Mutating an antibody Fv against a head-to-tail stopper

The surface this antibody covers on its target, a head-to-tail stopper protein, is made mostly of strands and the loops beside them, with a little helix at one edge. It offers hydrophobic side chains, exposed backbone and some charged groups. Every structure and every effect on binding described here comes from computation, and none has been measured.

The target sequence: MNAADAIAAAWFVWPVSVQRHAGEGPYEPAFDPAVTVLGKITTKRKLVKAADGSEVISEARVSMHVNTLTIPVGSLVTFPPEFGGRTAVVLAEQRHDDGNGLTPNFYSIDLT

The starting Fv: VH: EVQLVESGGGLVQPGGSLRLSCAASGFTVSRYYMSWVRQAPGKGLEWVSLIKDNGKTNYADSVKGRFIISRDNSKNTLYLQMNSLRAEDTAVYYCARASPSGFFEVWGQGTTVTVSS VL: DIQLTQSPSFLSASVGDRVTITCRASQGIGPNLAWYQQKPGKAPKLLIYGARWLESGVPSRFSGSGSGTEFKLTISSLQPEDFATYYCQQFNLDYPFTFGQGTRLEIK

Computed backbone of the complex, before any changes:
């Protein structure tokens, strides 16, 4: 872990509950049991590219440690009560892992 | 209900080998970070090893080259192969499910390994 | 490796007391600290993660605070079932993860 990564890790203070999309069942999507991940929550509306290439409005972003397990599009994320406690759907995910040591590496998801 | 049940502990001579098992229920082992943590008699907790959902592994320096963490997805079971055992490996070994952030949310009951002549 | 030092190592207190246990890290770890309770013959149980977030099912008399190098676990009104050893654990995402040496809490 480089120095920029160590500094950025201090930003990941908020717990979110993540139910990862596990596939499509015969009736509805399947999800893994919830796991808690610590992240930085940003509640600013943004235009983002969804997995199908369409543009959609993201209402929030969660940034997490770069080693966070992949949280696929369609996963459910429940915010802590300080952020309304709502459950959102992952619209897009990005892993920022350039390895240059000058900027932080992190993992982010854009949410409804 | 999420549960972890360890087995395979026992008495073994120095230089010997032993394989610990951790049967998981209520979740799919290969989709989570899984870890072994040990506790020597009368001592504190020591992290041993971790396997990520992508299969990459990490080890404490004290066990590198001697211990191998693995899993069998068909049996939903985590393993710890312990080779070249030493007296200082004597401990209760706990299986744990780790948050991707690195704290341990779910623990098994532990299995005891005694390395003695 | 990041060393965690707990103080005190042993603590005796009465039911209803406010108890504070301290964990110091050998280098800054941000909020990346967890607290565990372990009763004799049992596995550890997660109490607090991310320095201050209470695990589900843990009584609200437990709280955590701190950031950087100094962290505290507080029990606001000690109960008889709180007799246990308490461990801090850092997860600053460089391996190895390390634990404090433990604090044994006895109830008078």
């Amino acid at each position: 872990m480089n120095a920029a990564d160590a500094i950025a890790a201090a930003w990941f203070v908020w717990p979110v509950s993540v139910q990862r999309h596990a596939g499509e069942g015969p009736y509805e999507p399947a999800f893994d049991p919830a796991v808690t991940v610590l992240g930085k929550i940003t509640t600013k509306r943004k235009l983002v590219k969804a997995a199908d290439g369409s543009e959609v409005i993201s209402e929030a972003r969660v940034s997490m440690h770069v080693n966070t397990l992949t949280i696929p599009v369609g996963s459910l994320v429940t915010f802590p009560p300080e952020f309304g406690g709502r459950t959102a759907v992952v619209l897009a995910e990005q892993r920022h892992d350039d390895g240059n040591g000058l900027t932080p590496n992190f993992y982010s998801i854009d949410l409804t | 209900e999420v549960q972890l049940v360890e087995s395979g502990g026992g008495l073994v001579q120095p230089g010997g080998s032993l394989r610990l098992s951790c049967a998981a229920s209520g979740f799919t082992v290969s989709r989570y970070y899984m870890s072994w943590v040990r506790q020597a008699p009368g001592k504190g907790l020591e992290w041993v090893s971790l396997i990520k959902d992508n299969g990459k592994t990490n080890y404490a320096d004290s066990v590198k080259g001697r211990f191998i963490i693995s899993r069998d997805n068909s049996k939903n079971t985590l393993y710890l192969q312990m080779n070249s055992l030493r007296a200082e490996d004597t401990a209760v070994y706990y299986c744990a499910r780790a948050s991707p952030s690195g704290f341990f949310e779910v623990w098994g009951q532990g299995t005891t390994v005694t390395v003695s002549s | 490796d990041i060393q965690l030092t707990q103080s005190p190592s042993f603590l005796s207190a009465s039911v209803g007391d406010r108890v504070t246990i301290t964990c110091r890290a050998s280098q800054g770890i941000g909020p990346n600290l967890a607290w565990y309770q372990q009763k004799p013959g049992k596995a550890p149980k997660l109490l607090i993660y991310g320095a201050r977030w209470l695990e589900s099912g843990v009584p609200s008399r437990f709280s955590g605070s701190g950031s950087g190098t100094e962290f505290k676990l507080t029990i606001s009104s000690l109960q008889p079932e709180d007799f246990a050893t308490y461990y801090c654990q850092q997860f600053n995402l460089d391996y190895p993860f390390t634990f404090g040496q433990g604090t044994r809490l006895e109830i008078k």

Residues are numbered sequentially along each chain, without a standard antibody scheme. Antibody residues are marked VH or VL, and unmarked residues belong to the target. Each mutant is built on, and compared with, the reference: the best design so far, beginning with the starting Fv.

1. What happens with VL P31T in CDR-L1 and VL N92Y in CDR-L3? The mutant underperforms badly in silico. VL P31 rests against A10 and V13 in the reference, while VL N92 only grazes M1. The mutant has no reliable placement on the target, so its contacts are unknown. Threonine may suit that nonpolar patch less well, or tyrosine may be too large.

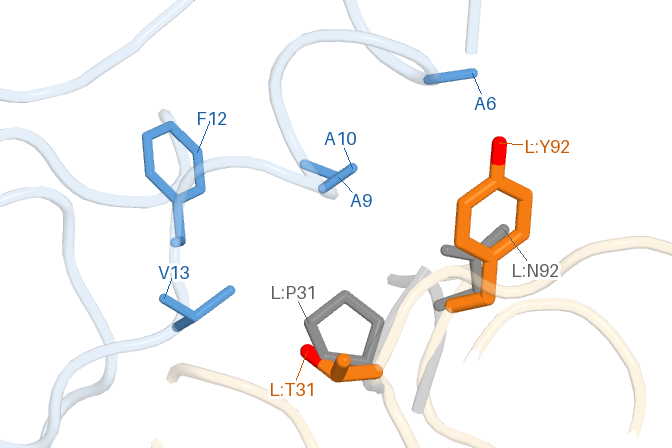
VL N92Y and VL P31T near target A9, A10, F12 and V13, with old side chains gray, new ones orange and target residues blue. Only one of the repeated predictions is pictured each time, with dashes for its possible hydrogen bonds; some don't hold up in repeat predictions, and the text doesn't count them.

2. How do two serines fare, VH R31S in CDR-H1 and VL D94S in CDR-L3? The predicted effect is strongly negative, and the binding mode becomes uncertain. VH R31 forms a salt bridge with D32, lies against A22 and makes hydrogen bonds involving backbone with R20 and H21. VL D94 merely brushes M1. Losing arginine's reach and charge is the likelier cause, though it is not tested alone.

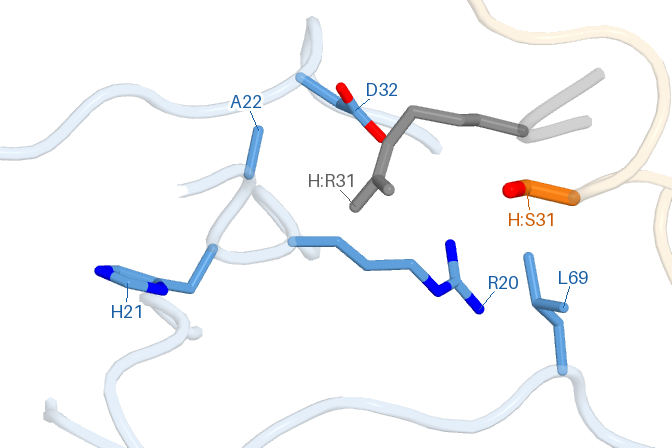
VH R31S beside target R20, H21, A22 and D32.

3. What of VH F27Y and VH R31K in CDR-H1, with VH F103R in CDR-H3? They are predicted to be very harmful, leaving no trustworthy complex. VH F27 hardly meets P33. Lysine keeps the charge of VH R31 but lacks its branched hydrogen-bonding head. VH F103 lies on T36 and L38, where arginine would bring a charge to a largely nonpolar contact.

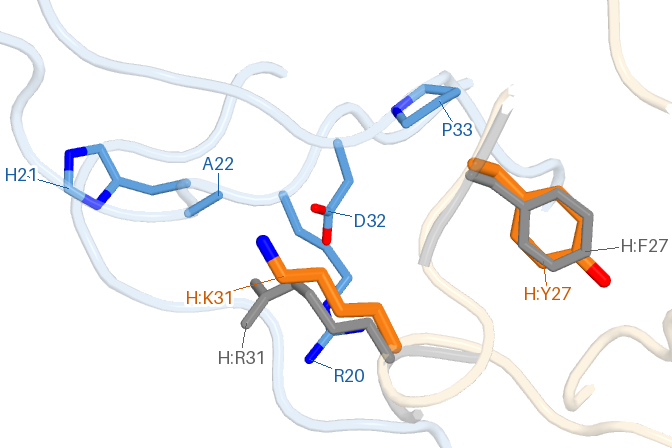
VH R31K and VH F27Y overlaid on the reference pose, near target R20, H21, D32 and P33.

4. How does the interface take VH D53E in CDR-H2, VH P100Y in CDR-H3 and the framework mutation VL Y49H? This mutant falls far below the reference in silico and cannot be placed with confidence. All three positions touch the target: VH D53 pairs with R20, VH P100 fits against V37, T68 and L69, and VL Y49 covers P15, T36 and L38. A longer acid, a bulkier loop or a smaller, more polar ring could each spoil the fit.

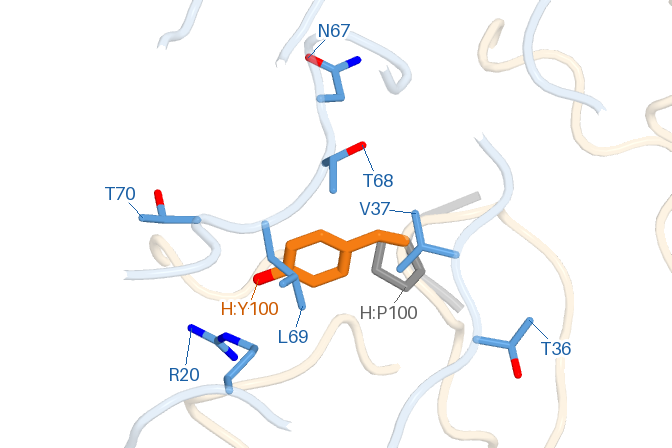
VH P100Y overlaid on the reference pose, among target V37, T68 and L69.

5. What follows from VH F27V in CDR-H1 and VL G50Y in CDR-L2? A large negative effect is predicted, with no settled pose. The original residues make only glancing contact, VH F27 with P33 and VL G50 with L38, so lost contacts explain little. Perhaps the phenylalanine supports its own loop, or the glycine leaves room that tyrosine overfills.

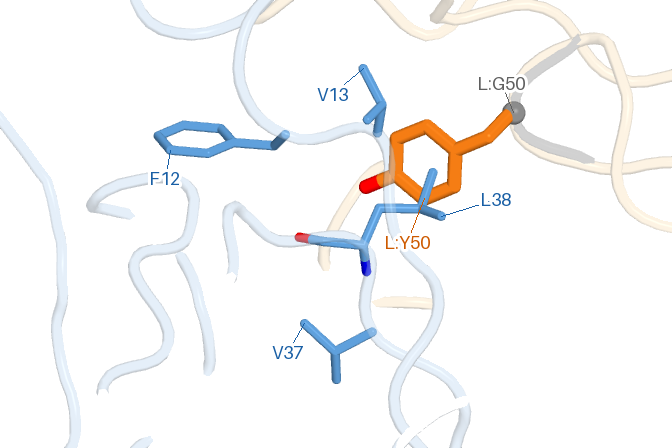
VL G50Y overlaid on the reference pose, near target F12, V13 and L38.

6. And tryptophan at two positions, VH R31W and VL G50W? The pair underperforms by a wide margin in silico, and its position on the target is unresolved. Tryptophan cannot reproduce the salt bridge from VH R31 to D32, and at VL 50 it puts the largest side chain where there was none, next to L38.

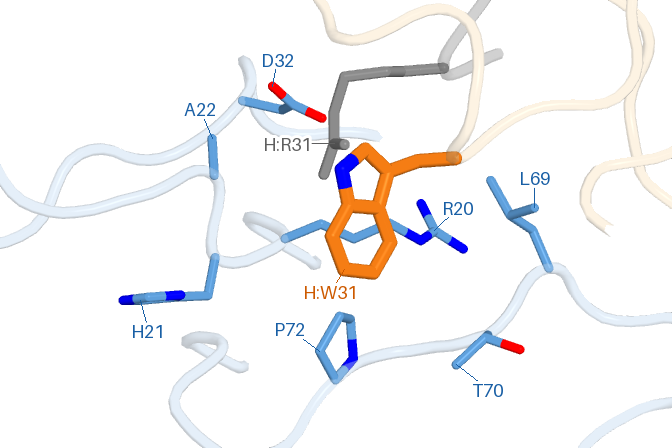
VH R31W with target R20, H21, A22 and D32.

7. What do VH G26V in CDR-H1 and VH S101Y in CDR-H3 do? They are predicted to do severe harm, and no dependable pose emerges. VH G26 just skims P33, but VH S101 sits against L38 and hydrogen-bonds to its backbone. Tyrosine would carry that hydroxyl much farther out, while valine may resist a backbone shape that glycine allows.

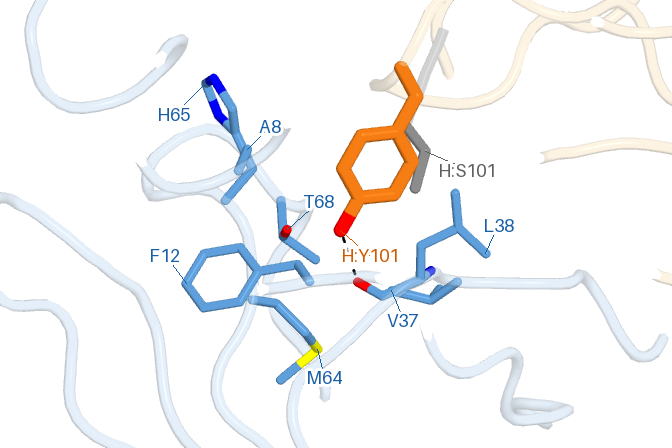
VH S101Y near target V37, L38 and H65.

8. Where do VH Y32R in CDR-H1, VH F103L and VL D94E leave the design? Far behind the reference in silico, without a credible binding mode. VH Y32 hydrogen-bonds to the backbone of P33, and VL D94 is still marginal. Leucine keeps VH 103 hydrophobic but offers T36 and L38 no flat ring. The loss cannot be assigned to any one mutation.

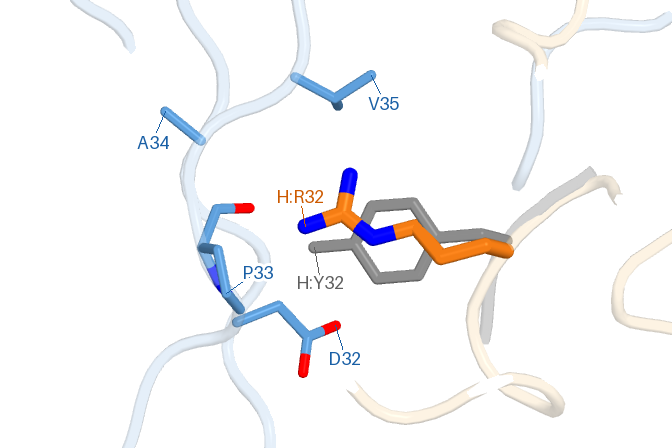
VH Y32R overlaid on the reference pose, beside target D32, P33 and V35.

9. What about VH Y32S and VH Y33F in CDR-H1, together with VL P31F? The mutant outperforms the reference in silico and replaces it. VH S32 gives up the hydrogen bond to P33 and only brushes R20. VH F33 trades a hydrogen bond to the N67 backbone for packing on L69. VL F31 keeps the contact with V13, though not A10. Nearby, VH P100 gains V35 and loses T68, VL L93 reaches N67, VH S99 loses its bond to T36, and VL W53 leaves E82. Nonpolar rings against leucine and valine plausibly outweigh the lost hydrogen bonds, but the three mutations share the credit.

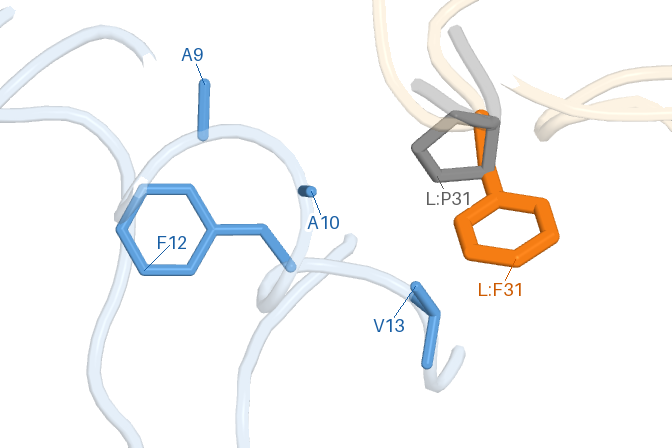
VL P31F beside target A9, A10, F12 and V13.

10. How do VH S32A and VL G30D, in CDR-H1 and CDR-L1, compare with this reference? Their predicted effect is sharply negative, and the pose is no longer dependable. VH S32 has only a faint contact with R20, as VL G30 does with A10. Such slight contacts do not account for so large a drop.

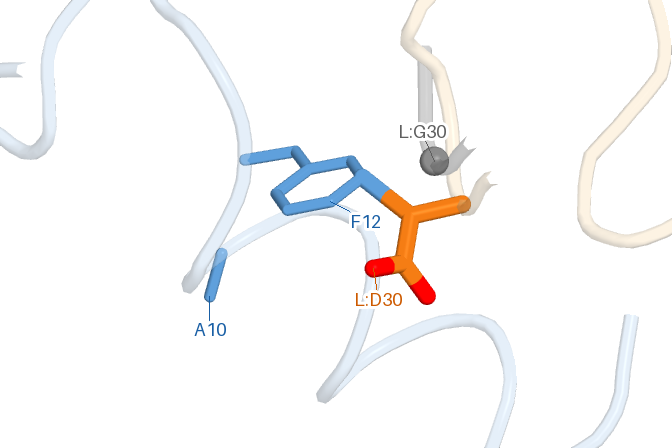
VL G30D near target A10 and F12.

11. What comes of restoring tyrosine with VH F33Y, alongside VL D94E? The mutant underperforms in silico, though less drastically. VH Y33 still lies on L69 and adds hydrogen bonds to the backbones of N67 and L69. VL D94, which in this reference hydrogen-bonds to H65 and N67, turns to M1 when lengthened to glutamate, and VL L93 shifts from N67 toward M1 and A9. The displacement of CDR-L3 may cost more than the new bonds return.

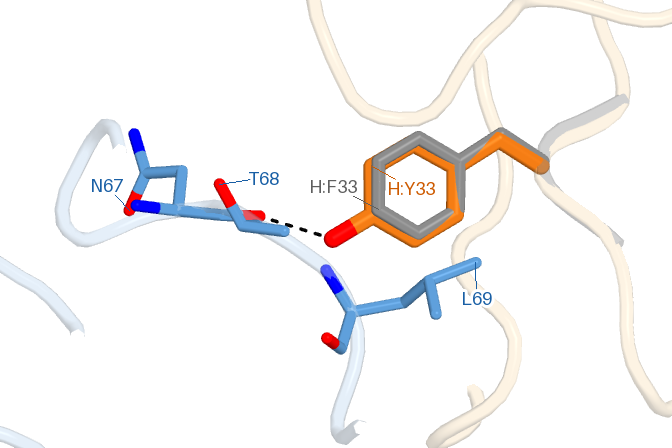
VH F33Y with target N67, T68 and L69.

12. What is the effect of combining VH G26V, VH F103H and VL G50R? The combination is predicted to be highly harmful and yields no convincing complex. Histidine keeps a ring over T36 and L38, but a more polar one. Arginine adds bulk and charge beside that same leucine, and valine again removes a flexible glycine near P33.

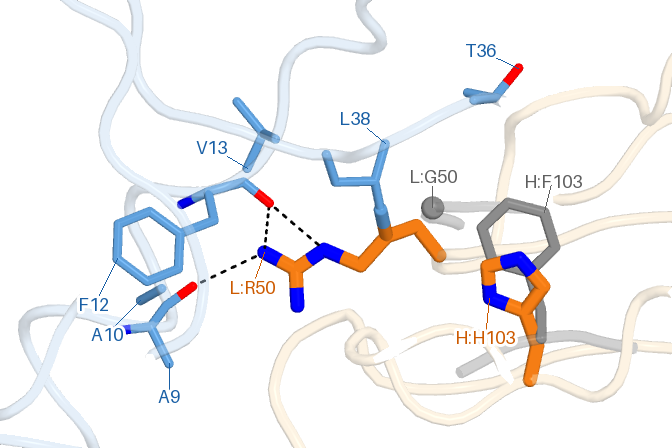
VL G50R and VH F103H near target F12, V13, T36 and L38.

13. What do we get from VH N54R in CDR-H2 and VL N32A in CDR-L1? The predicted effect is positive, and this mutant becomes the reference. VH N54 has no lasting contact, whereas the longer arginine reaches T70 with a hydrogen bond. VL A32 drops the asparagine's faint contacts with A9 and F12. VH P100 also gains a backbone-to-backbone hydrogen bond with L69, which suggests a closer fit to that loop, whichever mutation brings it about.

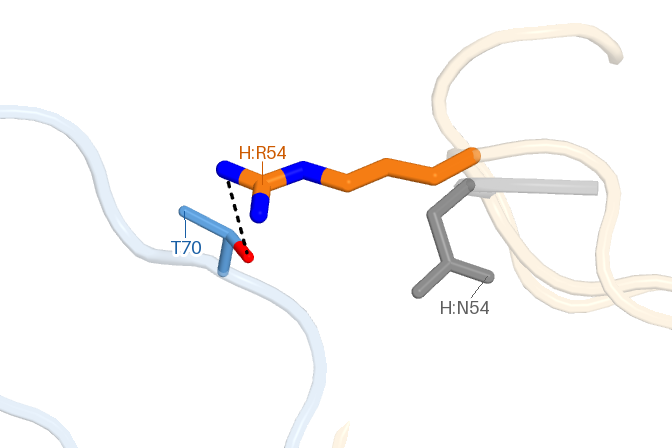
VH N54R and target T70.

14. How do VH P100H and VH E105I in CDR-H3 fare with VL Y49L? They underperform heavily in silico, with no reliable pose to inspect. VH P100 now nestles among V35, V37 and L69, a nonpolar site that probably suits a compact ring better than histidine. VH E105 only grazes V35 and T36. Leucine at VL 49 removes the aromatic face covering P15, T36 and L38.

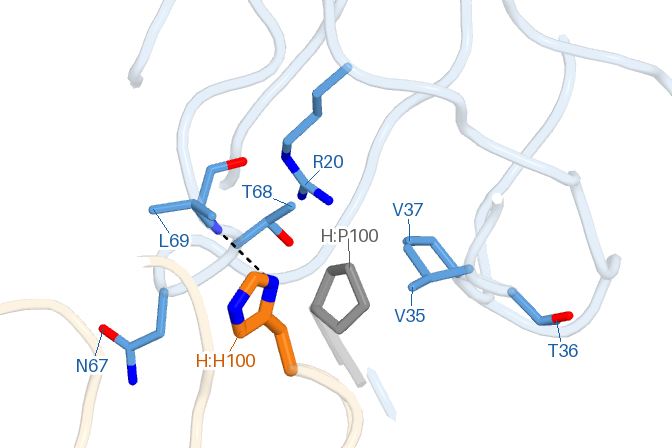
VH P100H among target V35, V37 and L69.

15. What happens with VH S99N and VH P100D in CDR-H3, plus VL F31I? The predicted effect is large and negative. Locally, much looks reasonable: VH N99 turns a slight contact with T36 into a hydrogen bond to its backbone, and VH D100 forms a salt bridge with R20 while touching V37, T68 and L69. But V35 is lost, VL I31 keeps V13 without A10, and VH R31 loses its backbone bond to R20 and its packing on A22 and D32. The new salt bridge may come at the expense of a better arrangement.

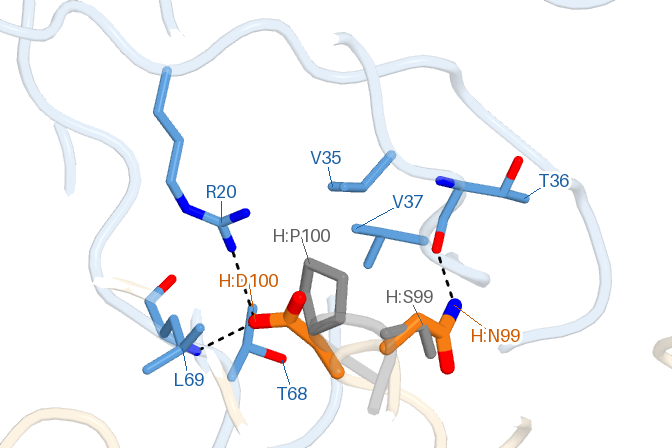
VH P100D and VH S99N with target R20, T36, V37 and L69.

16. What about VH F33H and VH R54S, with VL W53Y in CDR-L2? The mutant is far weaker in silico. VH H33 keeps L69 and bonds to the N67 backbone, but VH S54 no longer holds T70. VL Y53 retains the bond to the V13 backbone and touches V13, P15 and L38, yet loses W14. VH K52 gains a hydrogen bond to N67 and VH D53 a salt bridge with R20, while VH P100 loses its backbone bond to L69, VL Y49 leaves P15 and VL F31 leaves A10. The polar gains apparently fail to repay the looser fit.

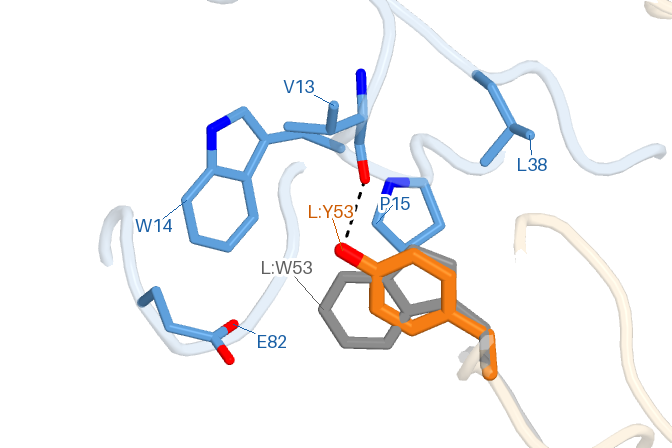
VL W53Y beside target V13, W14, P15 and L38.

17. What does VH F104L in CDR-H3 do when paired with VL G30D? The pair is predicted to be helpful and is carried into the reference. Neither residue at VH 104 makes steady contact with the target. VL 30 moves from brushing A9 and A10 to brushing K40, whose charge complements aspartate. VH S101 regains packing on L38, while VL F31 loses A10 and VL Y95 loses M1. The benefit may be indirect. Since VL G30D also appears in mutant 10, its effect evidently cannot be judged apart from the other mutations present.

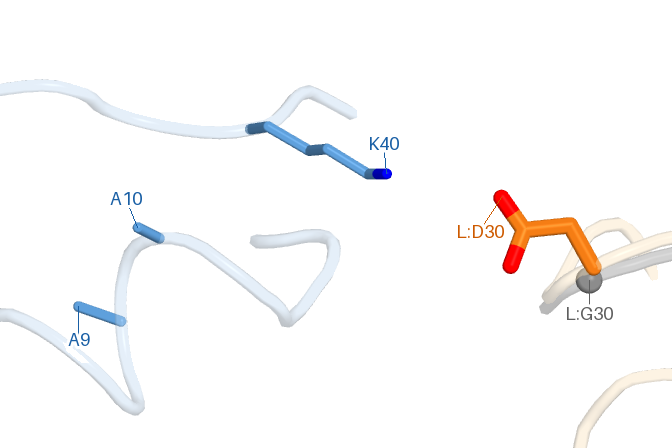
VL G30D near target A9, A10 and K40.

18. How does the design respond to VH F103I and VL D94V? It underperforms greatly in silico and loses its well-defined pose. Valine cannot make the side-chain hydrogen bonds that VL D94 offers H65 and N67, and branched isoleucine probably covers T36 and L38 less well than a flat ring.

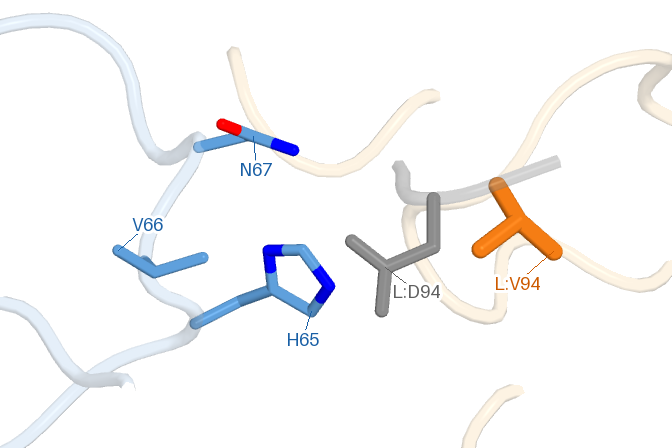
VL D94V overlaid on the reference pose, beside target H65, V66 and N67.

The best design overall is mutant 17, which far outperforms the starting Fv in silico and has a confidently predicted interface. It carries VH Y32S, Y33F, N54R and F104L, and VL G30D, P31F and N32A.

Its sequence: VH: EVQLVESGGGLVQPGGSLRLSCAASGFTVSRSFMSWVRQAPGKGLEWVSLIKDRGKTNYADSVKGRFIISRDNSKNTLYLQMNSLRAEDTAVYYCARASPSGFLEVWGQGTTVTVSS VL: DIQLTQSPSFLSASVGDRVTITCRASQGIDFALAWYQQKPGKAPKLLIYGARWLESGVPSRFSGSGSGTEFKLTISSLQPEDFATYYCQQFNLDYPFTFGQGTRLEIK

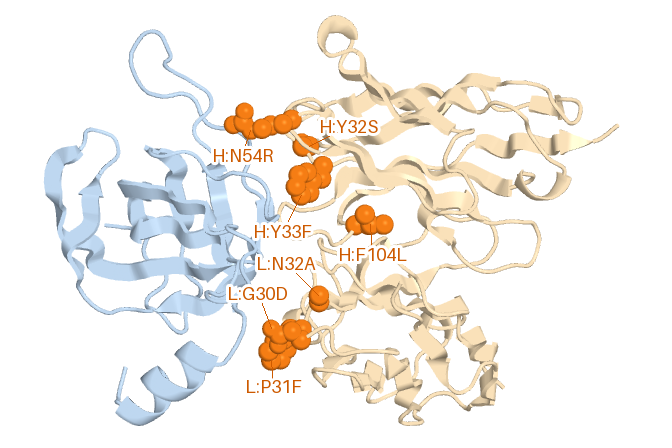
The final complex, with the target pale blue, the Fv pale orange and side chains that differ from the start as orange spheres.

What does this target want from a binder? The predictions favor nonpolar cover for its hydrophobic residues, edged with hydrogen bonds. Around L38, that means aromatic rings at VH F103, VL Y49 and VL F91, with small VH S101 reaching the backbone. Compact VH P100 fits among V35, V37 and L69, and VH F33 lies on T68 and L69. VL F31 covers V13, while the broad ring of VL W53 spans W14 and P15. On the polar side, VH R31 pairs with D32, and VL N92, L93 and D94 hold H65 and N67, with the short aspartate preferred at VL 94. VH R54 is retained, although its bond to T70 is not among the final design's main contacts.

The predictions disfavor replacing VH R31, P100 or F103, or VL Y49, and adding bulk at VL G50 or VH S101. Because every mutant combines mutations, these are patterns and not isolated effects. Above all, they argue against adding a hydrogen bond or salt bridge at the cost of the surrounding fit.